Researcher: How does a nanobody grip a surface where greasy helical side chains lie beside acidic groups and a loop's exposed backbone? That is the problem posed by this carrier domain-containing protein from Sphingobacteriaceae.

The target sequence is: MTIKEALTTKAENLSLSSAKVELALYEANFDGATEYNAELQGMQLDLVYVTLLLESISVSEVREDDVSIKFTSDLKGIVSAIMRKWGLVDPFAPARPTVKQKQIW

The starting nanobody, numbered sequentially rather than by an antibody scheme, is: EVQLVESGGGLVQAGESLRLSCAASGSDGYIPYMGWYRQPPGKQREGVAAIILGRLKIYAESVKGRFAISKANAKNTVYLQMNSLRPEDTAVYYCKVLEGDRSYWGQGTQVTVSS

Predicted structure:
Amino acid sequence: MTIKEALTTKAENLSLSSAKVELALYEANFDGATEYNAELQGMQLDLVYVTLLLESISVSEVREDDVSIKFTSDLKGIVSAIMRKWGLVDPFAPARPTVKQKQIW
Amino acid sequence: EVQLVESGGGLVQAGESLRLSCAASGSDGYIPYMGWYRQPPGKQREGVAAIILGRLKIYAESVKGRFAISKANAKNTVYLQMNSLRPEDTAVYYCKVLEGDRSYWGQGTQVTVSS
Repeated sequence: MTIKEALTTKAENLSLSSAKVELALYEANFDGATEYNAELQGMQLDLVYVTLLLESISVSEVREDDVSIKFTSDLKGIVSAIMRKWGLVDPFAPARPTVKQKQIW
Repeated sequence: EVQLVESGGGLVQAGESLRLSCAASGSDGYIPYMGWYRQPPGKQREGVAAIILGRLKIYAESVKGRFAISKANAKNTVYLQMNSLRPEDTAVYYCKVLEGDRSYWGQGTQVTVSS
């Protein structure tokens, strides 16, 4: 499958147009017509998906209705999971309350 | 193999600013992730800020509005502008990059903020 096909499938939950998918890949310097290799390109494709998720979160939070709040929370969970998968900075990591942490010493 | 050099750390007073830089060398490849992490005294390393795919900037909640990450277009160099510094920002700051399927860390630069 091509990189464009892989991103389209991965981002099905966002109901994006083909043009939006192509633009996201173009802005990431990613050739969507090239065959997708998950071993070499899985992290980069996940990062493109994260950019699309964050954009959707930003648009939805401007509206601040009950449906948008639920949808946004679900998308933030996906972002956090991807960022933890790759050991990356998680913008939605919860504050660390000291009560929940075990004493190390 | 990518080599990272951090610089710009030092001792400053609370409310002052510092600018860190991280220069990545030894690569002709695309670097999709460049990020800053810090290790406060006696604590685990934590994420601070990152630039994704050369354009999307993300921040830990504790530094939003005070820190700004940027990248030099012609170089694989990332900067962290740290404004309104607080004693709790005292840490060793590390640069991390991803290239291909590998991650690379710098050796760190000390930032000390006195009260």

Modeller: The structures here are computed, so every effect on binding is a prediction, not a measurement.

Researcher: In the binder's CDR3, Leu98 rests against target Met43 and Leu88. Is p.Leu98Ala a gain or a loss for binding?

Modeller: A large predicted gain, and it becomes the baseline. Ala98 keeps Met43 and gives up Leu88, while binder Tyr30 picks up target Ala28 and Asn29. Removing bulk may let the binder settle more comfortably.

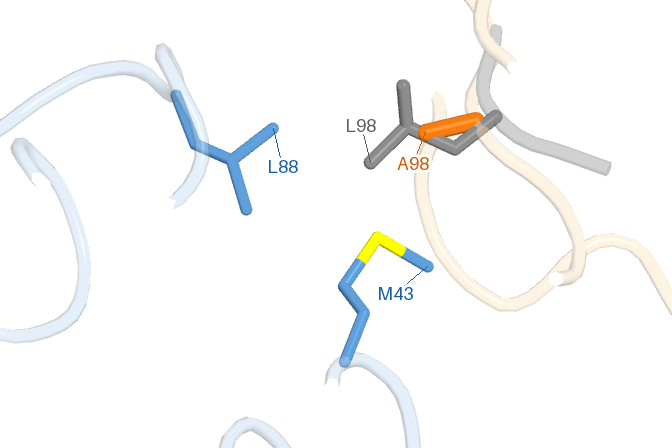
The p.Leu98Ala site, with the old side chain gray, the new one orange, and target Met43 and Leu88 blue. Each close-up shows one of several predicted models, with close polar atoms joined by dashes; the text goes by what most predictions agree on, which may be fewer bonds.

Researcher: Binder Asp101 only grazes target Glu39 and Leu40. Will p.Asp101Tyr let it engage more strongly?

Modeller: No, less strongly in the prediction. Tyr101 reaches target Trp86, but binder Tyr30 and Leu53 both lose target Ala28, and Tyr30 also loses Asn29. Accommodating the ring seems to cost packing elsewhere.

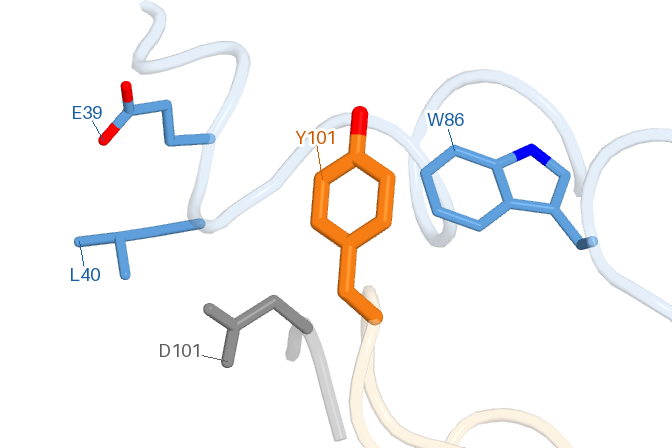
The p.Asp101Tyr site with target Glu39, Leu40 and Trp86.

Researcher: In CDR2, Ala50 sits against target Val89. Is the p.Ala50Pro variant stronger or weaker than the baseline?

Modeller: Far weaker, as modelled, with no reliable pose to inspect. Proline removes a backbone NH and may distort the binder's strand here.

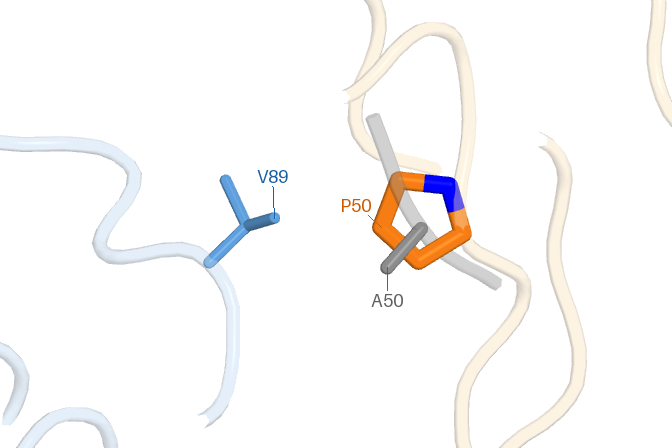
The p.Ala50Pro site with target Val89.

Researcher: Binder Tyr30 touches target Ala28 and Asn29, and binder Leu53 touches Ala28, Leu47 and Val48. Will the target be bound less tightly after p.Tyr30Phe/p.Leu53Phe?

Modeller: No, more tightly by prediction, and both mutations enter the baseline. Phe30 keeps the same partners, Phe53 adds target Gln44 and Thr51, and binder Pro32 gains target Met43. The ring at 53 plausibly covers more of the helix, though neither mutation can take the credit alone.

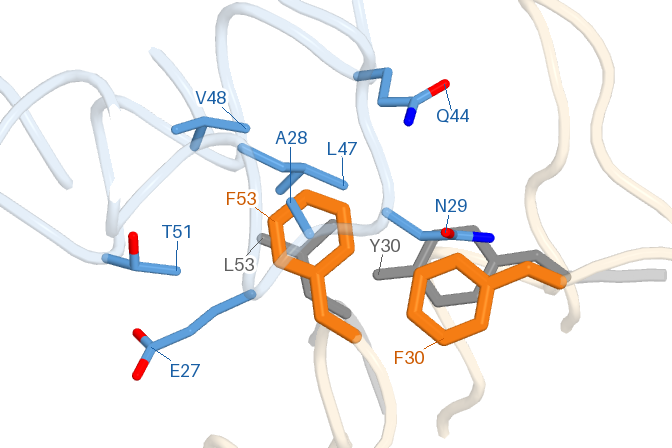
The p.Tyr30Phe/p.Leu53Phe sites with target Ala28, Asn29, Gln44, Leu47, Val48 and Thr51.

Researcher: Binder Ile58 lies on Val89 and Pro91 in the target's loop. In what direction, if any, would p.Ile58Thr move binding?

Modeller: Sharply downward, as computed. Thr58 retains Pro91 but loses Val89, and binder Pro32 loses target Met43. A shorter, more polar side chain probably covers this hydrophobic patch poorly.

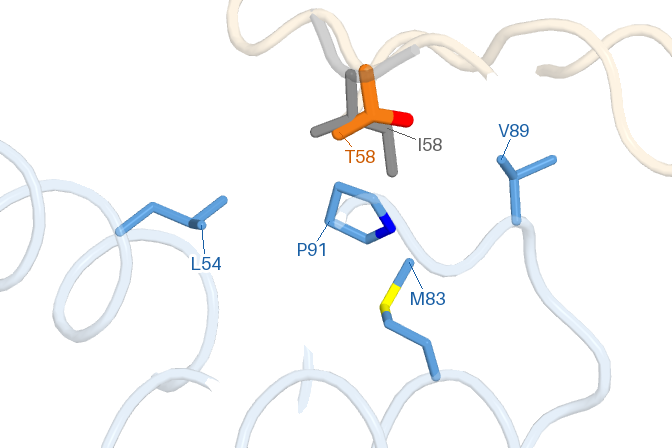
The p.Ile58Thr site with target Leu54, Met83, Val89 and Pro91.

Researcher: Binder Phe53 spans target Ala28, Gln44, Leu47, Val48 and Thr51. Does binding survive p.Phe53Gln intact?

Modeller: No, it is predicted to weaken greatly. Gln53 hydrogen-bonds to the Gln44 backbone but packs only against Thr51, and binder Phe30 and Pro32 lose their packing too. The hydrogen bond apparently cannot repay the lost nonpolar contact.

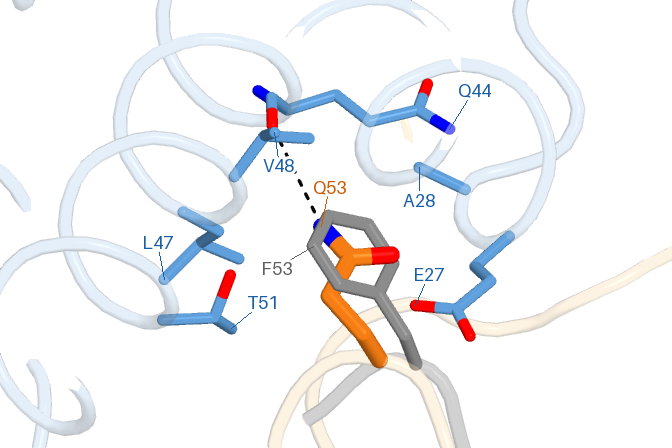
The p.Phe53Gln site with target Ala28, Gln44, Leu47, Val48 and Thr51.

Researcher: Binder Tyr33 leans on target Leu88 and hydrogen-bonds to the Val89 backbone, while binder Ile58 covers Val89 and Pro91. Is p.Tyr33Leu/p.Ile58Met a gain or a loss?

Modeller: A large predicted loss, and no trustworthy pose emerges. Leucine cannot make tyrosine's side-chain hydrogen bond, and methionine is more flexible than isoleucine. Either or both could be responsible.

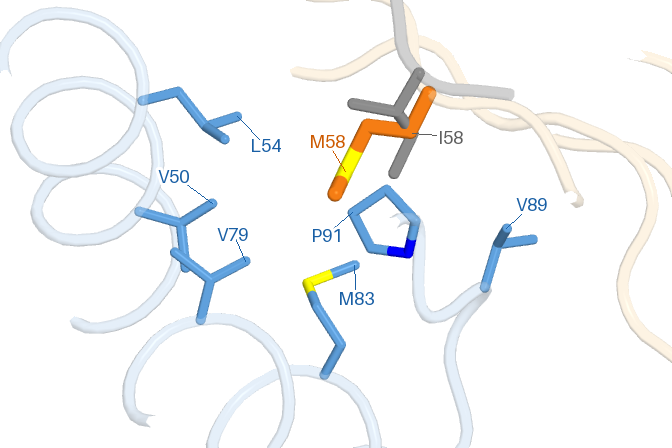
The p.Ile58Met site with target Leu54, Met83, Val89 and Pro91.

Researcher: Binder Phe30 meets target Ala28 and Asn29. Will p.Phe30Leu strengthen the grip?

Modeller: No, it is expected to hold about as strongly, so Phe30 stays. Leucine reaches the same residues, suggesting that this contact does not require an aromatic ring.

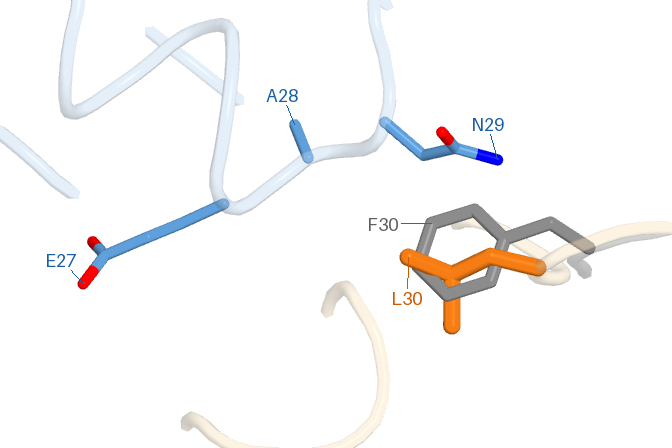
The p.Phe30Leu site with target Glu27, Ala28 and Asn29.

Researcher: Binder Tyr59 just brushes target Pro91. Is the p.Tyr59Gly variant stronger or weaker than the baseline?

Modeller: Neither, it is modelled about on par, and the baseline stands. Gly59 is likewise marginal to Pro91, so the ring probably contributes little to the interface.

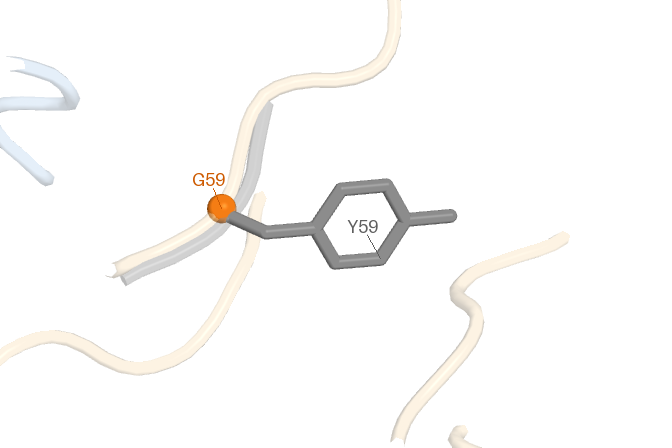
The p.Tyr59Gly site, with no target residue near enough to draw.

Researcher: With binder Phe30 on target Ala28 and Asn29, and binder Ile58 on Val89 and Pro91, will the target be held less tightly after p.Phe30Leu/p.Ile58Gly?

Modeller: Yes, far less tightly by prediction, and the binder cannot be placed with confidence. Since p.Phe30Leu alone is neutral, stripping away the side chain at 58 is the likely cause.

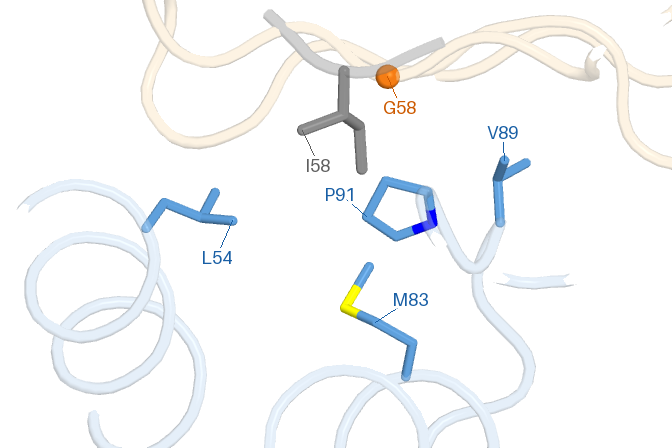
The p.Ile58Gly site with target Leu54, Met83, Val89 and Pro91.

Researcher: Which way would p.Tyr33Lys move binding, given that tyrosine's contacts with target Leu88 and the Val89 backbone?

Modeller: Steeply downward, as computed. No dependable pose shows why, but lysine would replace a flat hydrogen-bonding ring with a flexible, charged chain in greasy surroundings.

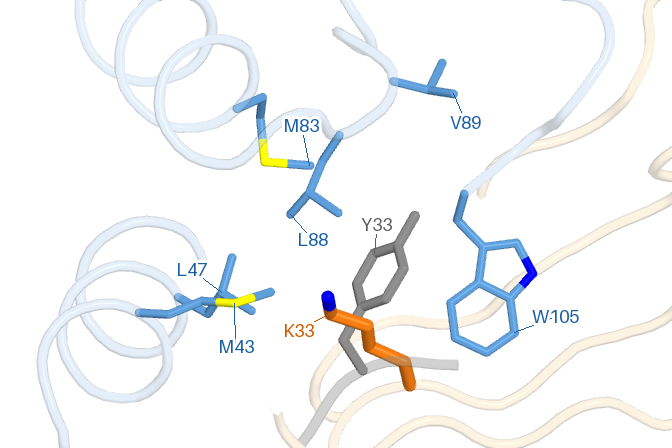
The p.Tyr33Lys site with target Met43, Leu47, Leu88 and Val89.

Researcher: Does binding survive p.Phe30Arg/p.Tyr33Arg, which replaces the binder's ring on target Ala28 and Asn29 and its ring on Leu88 and Val89?

Modeller: No, predicted binding falls a long way, and the pose is unresolved. Burying charge may be costly, though this pair cannot separate the two positions.

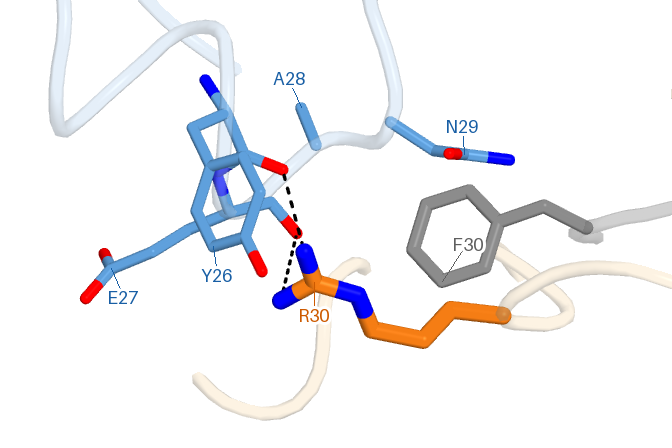
The p.Phe30Arg site with target Tyr26, Glu27, Ala28 and Asn29.

Researcher: In CDR1, Pro32 touches target Met43. Is p.Pro32Tyr a gain or a loss?

Modeller: A predicted gain, and it joins the baseline. Tyr32 lies across target Met43, Gln44 and Leu47. Binder Tyr33, Tyr37 and Asp101 gain packing on target Leu47, Leu88 and Leu40 respectively, although binder Ala98 loses Met43. The ring seems to fill available space along the helix.

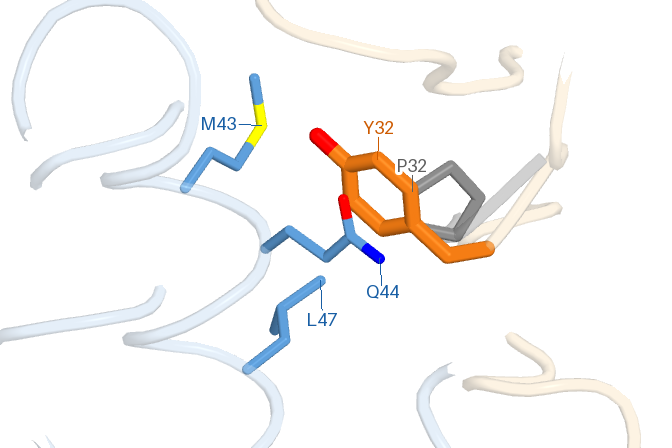
The p.Pro32Tyr site with target Met43, Gln44 and Leu47.

Researcher: Binder Tyr32 now covers that stretch, and Phe53 spans target Ala28 and the helix from Gln44 to Thr51. Will p.Tyr32Met/p.Phe53Tyr engage the target more strongly?

Modeller: No, less strongly, as modelled. Met32 keeps the same partners. Tyr53 trades packing on Gln44 and Thr51 for a hydrogen bond to the Gln44 backbone, and binder Tyr33 loses target Leu47. This echoes glutamine at 53, hinting that polarity suits that position poorly, but Met32 may share the blame.

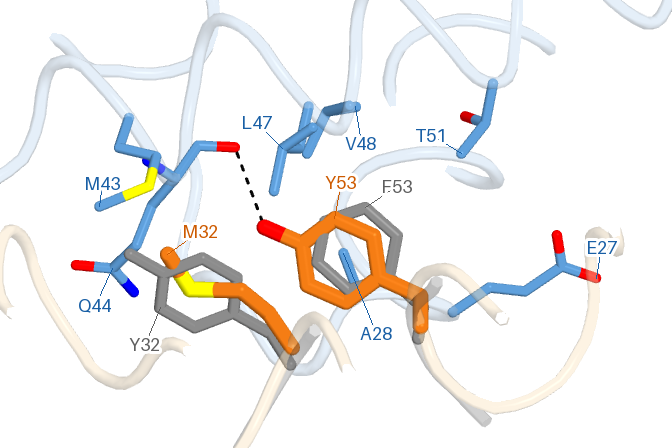
The p.Tyr32Met/p.Phe53Tyr sites with target Ala28, Met43, Gln44, Leu47, Val48 and Thr51.

Researcher: Binder Phe30 contacts target Ala28 and Asn29, and binder Ile52 contacts Leu47. Is the p.Phe30Glu/p.Ile52Thr variant stronger or weaker?

Modeller: Much weaker in the prediction. Glu30 only skims target Ala28, Asn29 and Gln44, while Thr52 still meets Leu47. Binder Tyr32 and Asp101 gain hydrogen bonds to the target backbone and Ala98 regains target Met43, without rescuing it. Lost hydrophobic surface at either position could explain this, as could placing an acid near target Glu27.

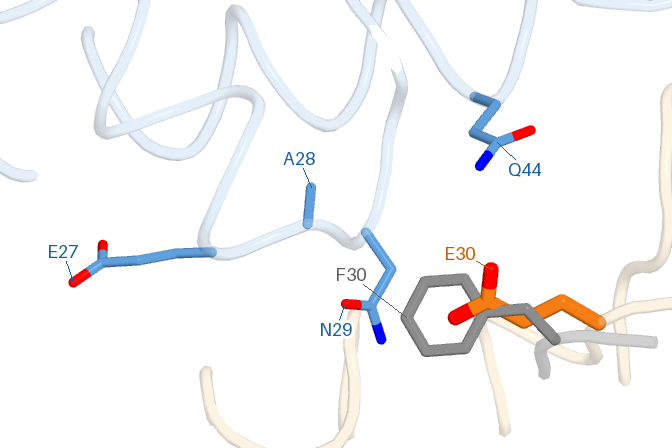
The p.Phe30Glu site with target Glu27, Ala28, Asn29 and Gln44.

Researcher: Binder Tyr33 touches target Leu47, Leu88 and the Val89 backbone, and binder Arg55 forms a salt bridge with target Glu27. Will binding be looser after p.Tyr33Arg/p.Arg55Ile?

Modeller: Yes, far looser by prediction, and the pose changes. Arg33 hydrogen-bonds to the backbone of target Ile104, while Ile55 lies against target Leu54 and Glu55. Losing both the tyrosine's contacts and the salt bridge probably unseats the binder, though their shares are unknown.

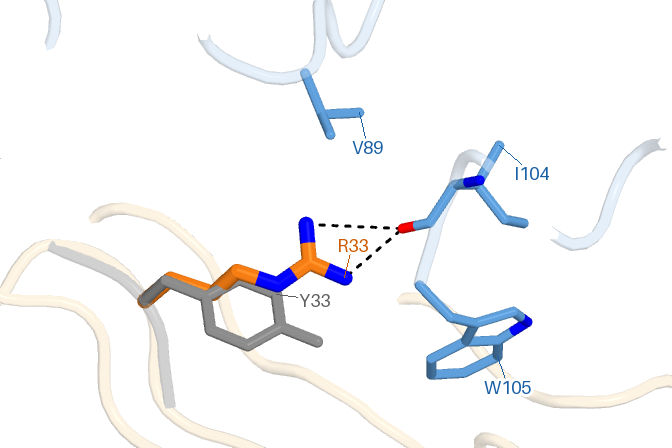
The p.Tyr33Arg site, with the old binder laid onto the new pose, beside target Val89, Ile104 and Trp105.

Researcher: Which design comes out best overall?

Modeller: The one carrying p.Tyr30Phe/p.Pro32Tyr/p.Leu53Phe/p.Leu98Ala, which has a confidently modelled interface and is predicted to bind far better than the start.

Its sequence is: EVQLVESGGGLVQAGESLRLSCAASGSDGFIYYMGWYRQPPGKQREGVAAIIFGRLKIYAESVKGRFAISKANAKNTVYLQMNSLRPEDTAVYYCKVAEGDRSYWGQGTQVTVSS

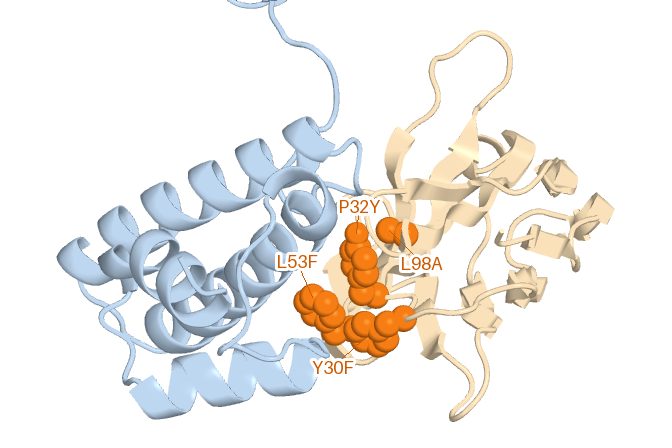
The whole final complex, with the target pale blue, the binder pale orange, and side chains that differ from the start as orange spheres.

Researcher: What does this target want from a binder?

Modeller: The predictions favor broad rings over the target helix from Met43 to Thr51, supplied by binder Tyr32 and Phe53. Against the target loop from Gly87 to Pro91, they favor Ile58 for hydrophobic cover and Tyr33 for both packing and a hydrogen bond to the backbone. Binder position 98 does better with alanine than leucine, position 30 accepts phenylalanine or leucine, and position 59 seems to matter little.

The modelled interface also retains hydrogen bonds from binder Tyr37 and Lys96 to that loop's backbone, Ile52 and Leu56 against the helix, and Arg55 paired with target Glu27, though no variant isolates their worth.

In the binder, the predictions argue against proline at 50, tyrosine at 101, positive charge at 33, small or polar residues at 58, and trading nonpolar coverage at 53 for a hydrogen bond.